# Design review: a minibinder against a Nitrospira CREG-like beta-barrel domain-containing protein

Target sequence: MPMPDAMSNEEIVAAWRSLAEQTRTGVLLTLRNGHPFGSHVPYLLGDDWSRVYLHLSRLALHTQHLLEDARVSLFLAEPDKPGKNPLALQRINLQGTASILPPTDMAYESVKQRYLAKFPQSQMMFGFGDFALWELRMQDAHLVLGFGQAYQARSTTPGQWQHQKPDTKS

Starting binder sequence: DEDIKELIKEVKGLVKILFKILDEIAKSEDATEESLKYIDEVKKKLEEILEKVKKGELDPKAVKFALEGYAAEIQN

Modelled complex:
């Protein structure tokens, strides 16, 4: 089977947005004493993949991990179903660092309102002292949209996706 | 209404479960002086929420849904 041609940047952006709309939760990857730890979190995207917002309790292990080591990944994947090829499921891996978004930040109220529009059930937890909004500043994205459809982007140019091709010269 | 009374009972049970989870977090080796303070504050908040549910000031179905999510978050 020949390697398919790259999608246009517009098509890639649309496909990644569709994946994000379909996946309201993702796998948060944190470091527990240097060892990878996975948890499942609701998330809110900023204007693009380079900013992600979470609402986390300090009582949770994944939050304690982030307080100790800010390195983080968020992994989003379409759900598997019978008849799908599990190796070709659409997915994205976002890698970056996390920090608390304090109530004094100019963006705080806007992020809070967008988060509550997406997750109205979280209204109560904004009144809990152990919860905080977190901002994930993602530097790198790896996106797979299907066979031969692997792409990379960097946060300096988050709308510019580079097609990954096998190196035939190695 | 019998359905509302049952939901309030379920919220009460969920609050009891949350207290047990918070107590286990407080006993864990990951507990800190700061986390113990948050646990105390959360317990007070949960009691306030339960009182509002009993008074009809909060929808017990919505409270149950939210507190199930809270329990799942702090068990991460």
């Amino acid at each position: 089977m020949p390697m398919p041609d790259a999608m246009s940047n517009e098509e890639i952006v649309a496909a990644w947005r569709s994946l994000a709309e379909q996946t309201r939760t993702g796998v948060l990857l944190t470091l527990r004493n240097g060892h990878p730890f996975g948890s499942h979190v609701p998330y809110l995207l900023g204007d693009d993949w380079s900013r992600v917002y979470l609402h986390l309790s300090r009582l949770a292990l994944h939050t304690q991990h982030l307080l100790e080591d800010a390195r983080v990944s968020l992994f989003l994947a379409e759900p598997d179903k019978p008849g799908k090829n599990p190796l070709a499921l659409q997915r994205i891996n976002l890698q970056g660092t996390a920090s608390i978004l304090p109530p004094t930040d100019m963006a705080y109220e806007s992020v809070k309102q967008r988060y509550l529009a997406k997750f109205p059930q979280s209204q109560m937890m904004f009144g809990f002292g152990d919860f905080a909004l977190w901002e994930l500043r993602m530097q790198d994205a790896h996106l797979v949209l299907g066979f031969g459809q692997a792409y990379q982007a960097r946060s300096t140019t988050p709308g510019q996706w580079q097609h990954q091709k096998p190196d035939t010269k190695s | 209404d019998e359905d509302i009374k049952e939901l309030i009972k379920e919220v009460k049970g969920l609050v009891k479960i949350l207290f047990k989870i918070l107590d286990e977090i407080a006993k864990s080796e990951d507990a800190t002086e700061e986390s113990l303070k948050y646990i105390d504050e959360v317990k007070k908040k949960l009691e306030e929420i339960l009182e509002k549910v009993k008074k009809g000031e909060l929808d017990p179905k919505a409270v149950k849904f939210a507190l199930e999510g809270y329990a799942a978050e702090i068990q991460n």

The binder has 76 residues in three helices, with helices 2 and 3 facing the target. On one side of the site, the target offers hydrophobic L59 among polar S57, R58 and H62. On the other, its M124, M125, F128 and F131 form a nonpolar patch bordered by Q121 and D130. All structures and binding effects here are computed estimates, and none has been measured.

Each candidate edits the current lead, initially the starting design. Edited positions are the binder's, and the residues they contact are the target's.

1. The edits are Y to D at position 38 and K to L at position 45, both in helix 2. Y38 lies against R58, G129 and D130, and K45 against F128. Once these are in the sequence, predicted affinity is essentially unchanged, and the current lead stays. D38 forms a salt bridge with R58, perhaps offsetting the lost ring, while L45 still meets F128.

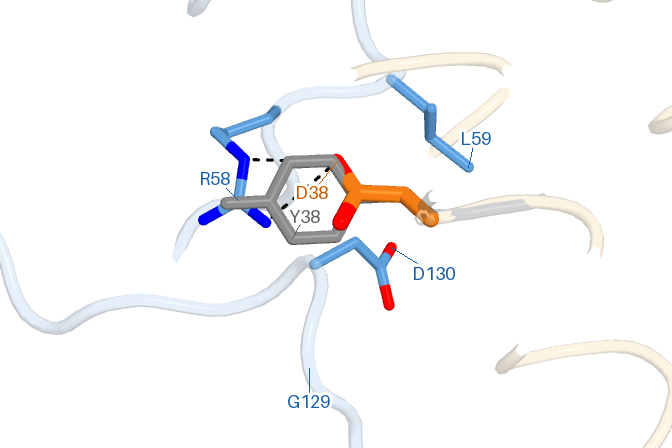
Y to D at position 38 beside target R58, L59, G129 and D130, with the old side chain gray, the new one orange and target residues blue. Dashes in these pictures mark polar contacts in a single prediction; the text counts only contacts that most of the models share.

2. Helix 2 takes S to G at position 35, K to T at position 45 and L to G at position 46. S35 grazes L59, while K45 and L46 rest on F128. With this variant, the binder is expected to bind more loosely, so it is dropped. T45 keeps F128, but G46 hardly reaches it, and binder I39 leaves L59. Lost packing and two helix-weakening glycines probably outweigh new contacts with target R58 and Q64.

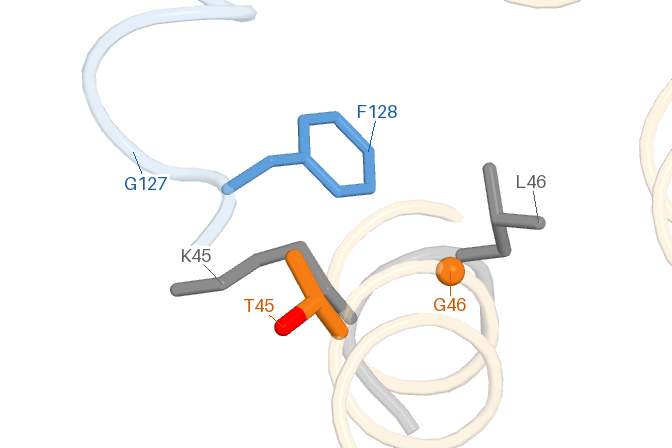
K to T at position 45 and L to G at position 46, near target G127 and F128.

3. This candidate has Y to I at position 38 and F to Y at position 65. Y38 contacts R58, G129 and D130, and F65, in helix 3, contacts Q121. The modelled interface binds about the same, and neither edit is kept. I38 retains R58 and D130, and Y65 retains Q121, suggesting roughly equivalent packing.

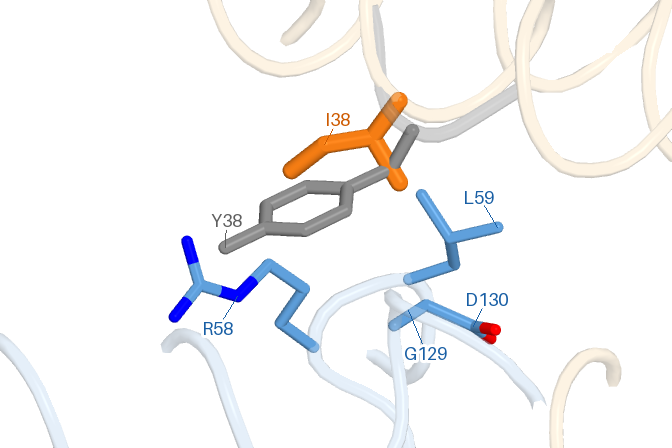
Y to I at position 38, near target R58, L59, G129 and D130.

4. The edits are D to S at position 1, E to K at position 2 and S to T at position 35. Only S35 reaches the target, brushing L59. The predicted call is that binding is flat, so the current lead stays. T35 touches L59 just as lightly, and the other two remain off the interface.

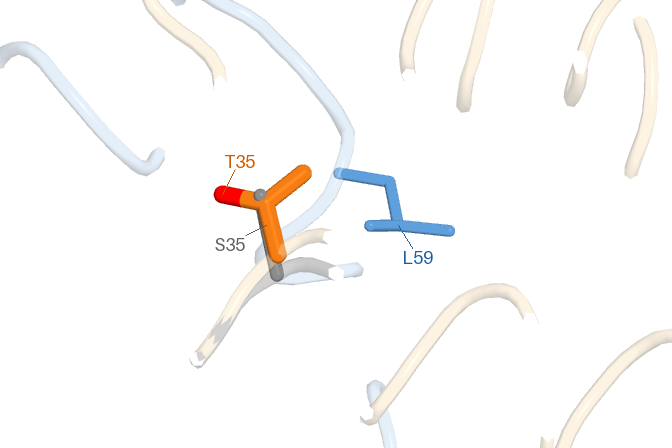
S to T at position 35, near target L59.

5. Here I to F at position 49 accompanies N to T at position 76. I49 sits on M124 and F128. Terminal N76 meets S39 and H62 and shares a backbone hydrogen bond with L61. Once both edits are in, computed affinity is lower, and they are discarded. F49 keeps the same partners, T76 only skims L61, and binder Y70 loses F128. Either a loosened terminus or crowding near F128 could be responsible.

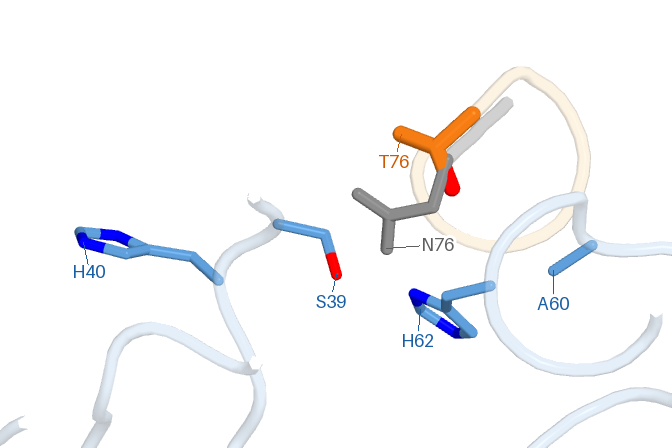
N to T at position 76, near target S39, H40, A60 and H62.

6. The edits are S to M at position 35, Y to D at position 38 and G to F at position 69. S35 grazes L59, Y38 meets R58, G129 and D130, and G69 in helix 3 has no stable partner. With this variant, the binder is predicted to bind more tightly, and it becomes the current lead. M35 packs against L59 and Q64, while F69 reaches P42, F119, Q121 and M125. Binder D38 and E34 both pair with R58, and binder N76 hydrogen-bonds to the H40 backbone. Added nonpolar burial and charge pairing plausibly help, though no edit is isolated.

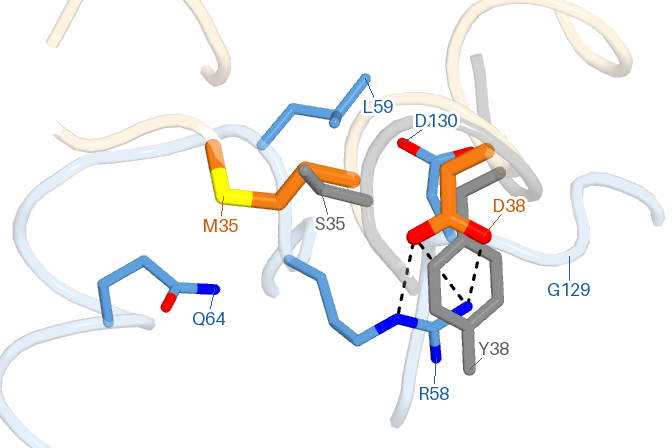
Y to D at position 38 and S to M at position 35, near target R58, L59, Q64 and D130.

7. This candidate has G to Q at position 13, V to R at position 42 and F to W at position 69. G13 is off the interface, V42 touches F128, and F69 touches P42, F119, Q121 and M125. The modelled interface binds much as before, so the current lead stays. R42 adds a salt bridge to D130 and W69 adds contact with S122, without evident benefit.

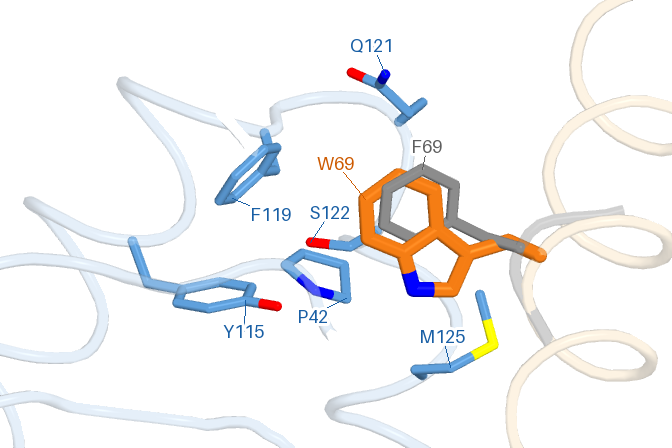
F to W at position 69, near target P42, F119, Q121, S122 and M125.

8. The edits are I to M at position 25 in helix 1 and I to W at position 39 in helix 2. I25 brushes L59, and I39 packs against it. The predicted call is that binding is sharply down, and both are dropped. Each new side chain contacts L59, but binder M35 loses L59 and binder E34 loses R58. The bulky tryptophan may push its neighbours away.

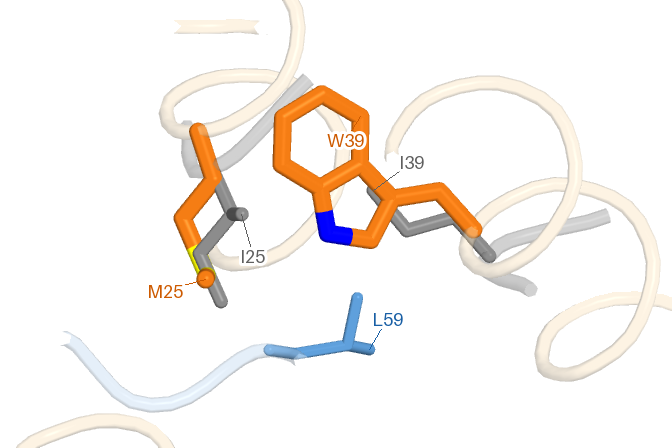
I to W at position 39 and I to M at position 25, near target L59.

9. Helix 3 takes F to L at position 65 and E to Y at position 73. F65 grazes Q121. E73 lies against L56, S57 and F131, hydrogen-bonding to the S57 backbone and H62. With these in the sequence, predicted affinity is lower, so neither is kept. Y73 keeps the H62 bond but trades the S57 backbone for that of H55. L65 loses contact, and binder F69 and N76 lose F119 and H62 respectively. The ring may fit this polar spot poorly.

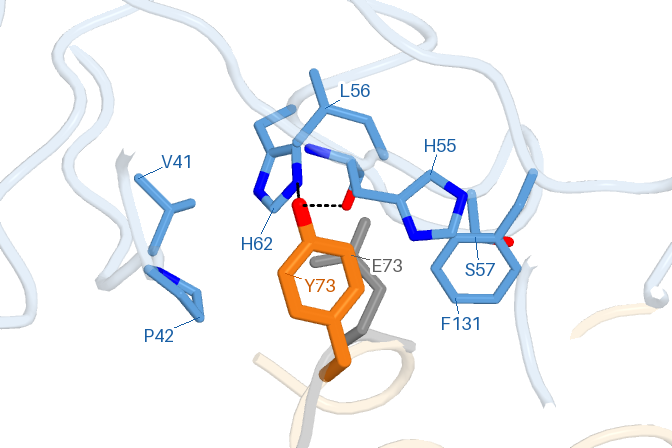
E to Y at position 73, near target P42, H55, L56, S57, H62 and F131.

10. The edits are D to F at position 38, E to K at position 47 and F to D at position 69. D38 pairs with R58, E47 has no partner, and F69 spans P42, F119, Q121 and M125. This variant is expected to bind about as before, and the current lead stays. F38 covers R58, G129 and D130, while D69 hydrogen-bonds to Q121. Either the ring at 69 is dispensable or these contacts compensate for it.

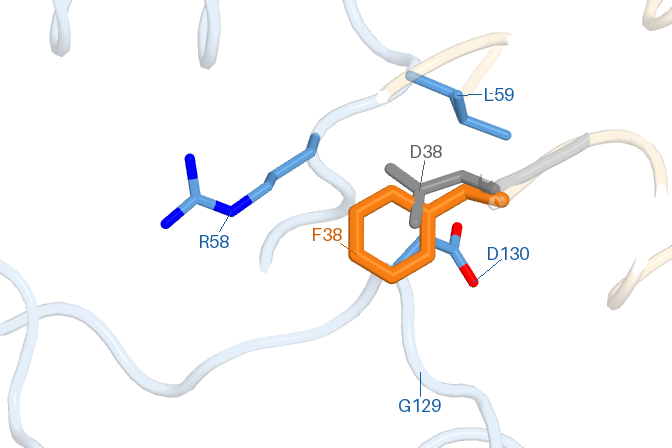
D to F at position 38, near target R58, L59, G129 and D130.

11. This candidate has L to F at position 22, D to S at position 38 and E to D at position 73. L22 skims L59, D38 pairs with R58, and E73 bonds to S57 and H62. The modelled interface binds worse, so the edits are discarded. F22 packs against L59, and S38 hydrogen-bonds to R58. D73 keeps both hydrogen bonds but loses packing against L56, S57 and F131, hinting that glutamate's length matters, though the other edits may contribute.

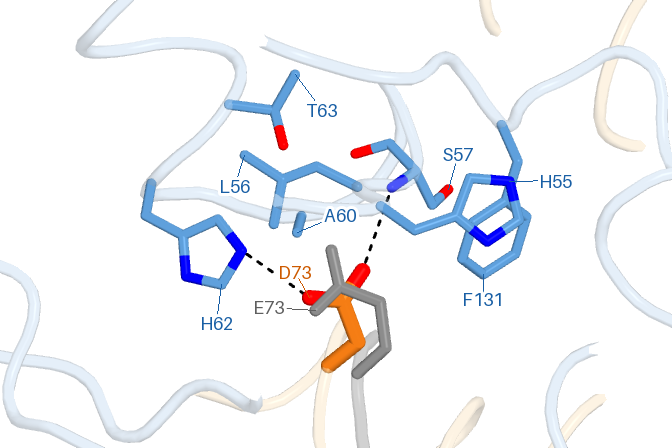
E to D at position 73, near target L56, S57, H62 and F131.

12. Helix 2 takes D to Y at position 38, V to R at position 42 and K to A at position 44. D38 meets R58 and D130, V42 meets F128, and K44 has no partner. The predicted call is that binding is flat, and the current lead stays. Y38 hydrogen-bonds to the G129 backbone and R42 pairs with D130. Losing the D38 salt bridge and binder Y70's bond to D130 may cancel those gains.

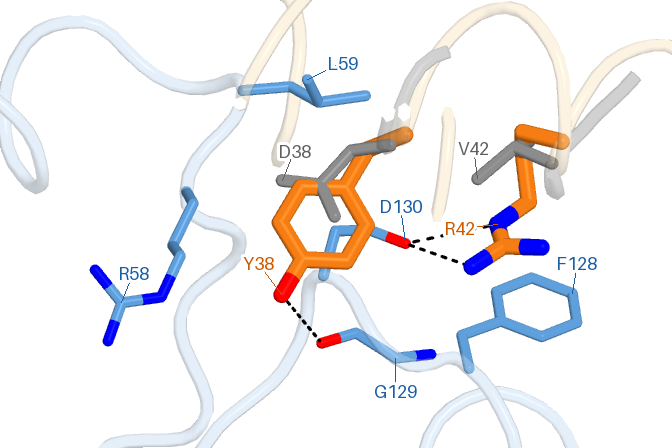
D to Y at position 38 and V to R at position 42, near target R58, F128, G129 and D130.

13. The edits are L to M at position 22 in helix 1 and A to G at position 66 in helix 3. L22 brushes L59, and A66 rests on M124. Once both are in, computed affinity is higher, making this the current lead. M22 and binder I25 now pack against L59. G66 only grazes Q121, M124 and M125, while binder L67 gains M124 and binder D30 gains L61. Flexible methionine and a smaller residue at 66 may let the helices settle closer, but their effects cannot be separated.

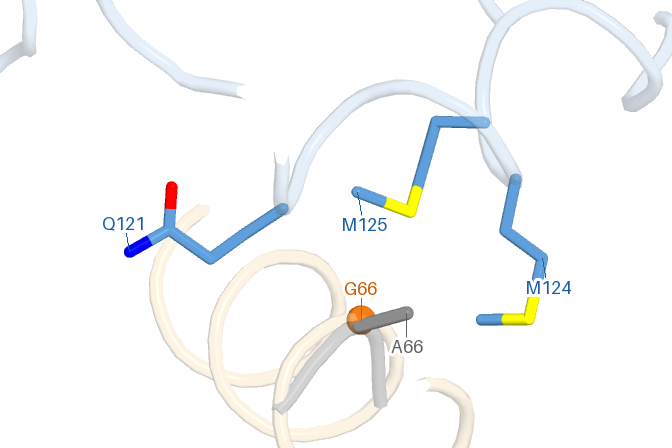
A to G at position 66, near target Q121, M124 and M125.

14. This candidate has D to T at position 30, G to N at position 66 and E to V at position 73. Loop residue D30 pairs with R32 and touches L61, G66 skims the M124 region, and E73 bonds to S57 and H62. This variant is predicted to bind far more loosely and is dropped. N66 meets Q121 and M124, but T30 loses contact and V73 keeps only F131. Removing polar anchors at both 30 and 73 is the likely cost.

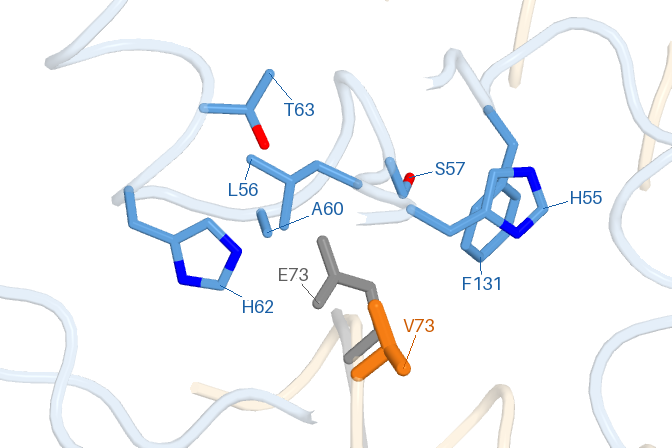
E to V at position 73, near target L56, S57, A60, H62 and F131.

15. The edits are M to K at position 35, D to N at position 38 and N to L at position 76. M35 contacts L59 and Q64, D38 pairs with R58, and N76 meets S39, H40 and H62. The modelled interface binds far worse, so the current lead stays. K35 keeps only Q64, N38 loses the salt bridge, and L76 shifts to F37 without the H40 bond. Binder D30 also releases R32 and L61. These losses probably compound.

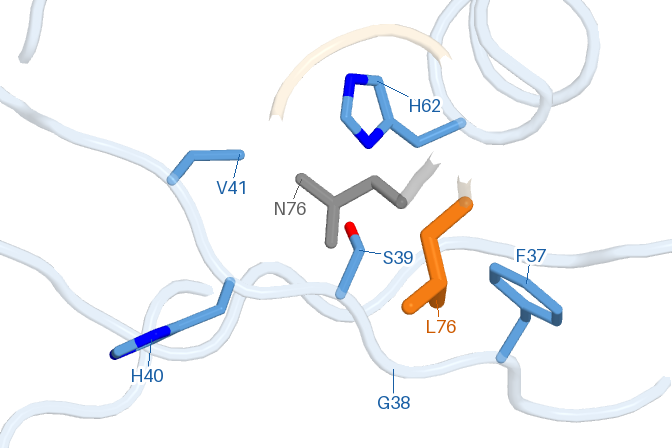
N to L at position 76, near target F37, S39, H40 and H62.

16. Here E to D at position 10 accompanies V to R at position 42. E10 is off the interface, and V42 touches F128. The predicted call is that binding is flat, and neither is kept. R42 again pairs with D130, but binder K45 loses its bond to the G127 backbone and binder L46 loses F128, possibly an even trade.

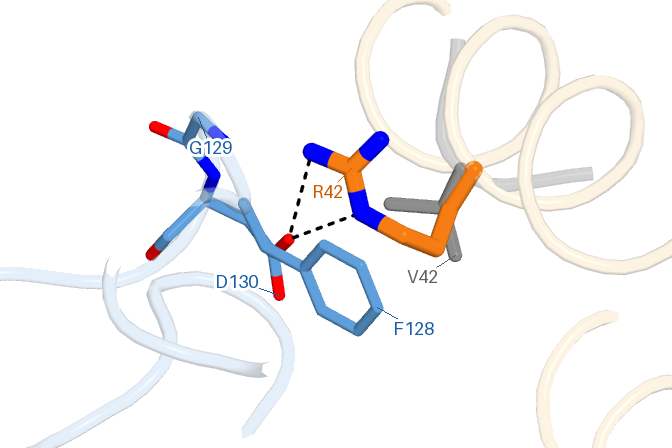
V to R at position 42, near target F128, G129 and D130.

17. The edits are V to R at position 42 and E to K at positions 51 and 57. Only V42 contacts the target, at F128. Once these are in, predicted affinity is essentially unchanged, and the current lead stays. R42 pairs with D130, the same K45 and L46 contacts disappear, and binder F69 loses M125. Neither new lysine reaches the target, and the salt bridge seems only to repay what is lost.

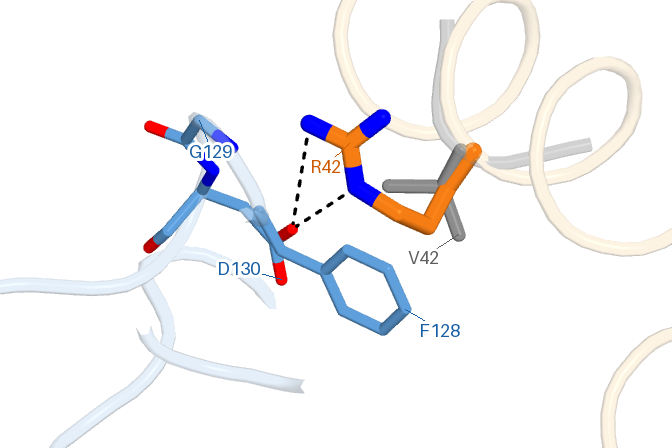
V to R at position 42, beside target F128, G129 and D130.

The best design is candidate 13, predicted to bind far better than the start, with a confidently modelled interface. It carries M35, D38 and F69 from candidate 6, plus M22 and G66.

Final binder sequence: DEDIKELIKEVKGLVKILFKIMDEIAKSEDATEEMLKDIDEVKKKLEEILEKVKKGELDPKAVKFGLEFYAAEIQN

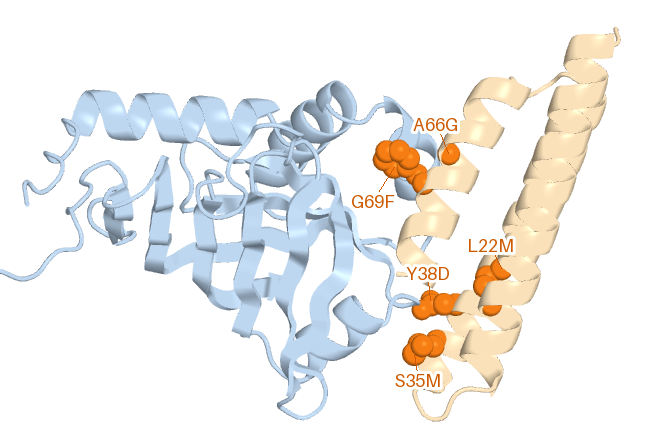
The final complex, with the target pale blue, the binder pale orange and side chains that differ from the start as orange spheres.

The predictions favor surrounding target L59 with aliphatic side chains: binder M22, I25, M35, I39 and I74. They also favor covering the target's M124, M125 and F128 patch with binder V42, L46, I49, L67 and Y70, with a small residue at 66. The polar anchors to preserve are binder E73 for S57 and H62, N76 for the H40 backbone, and probably D30 and E34 for R32 and R58.

Binder positions 38 and 69 appear to accept varied chemistry, and arginine at 42 brings no predicted gain. Edits to avoid, each seen only in combination, are glycines at 35 and 46, tryptophan at 39, lysine at 35, and replacements for E73 or N76.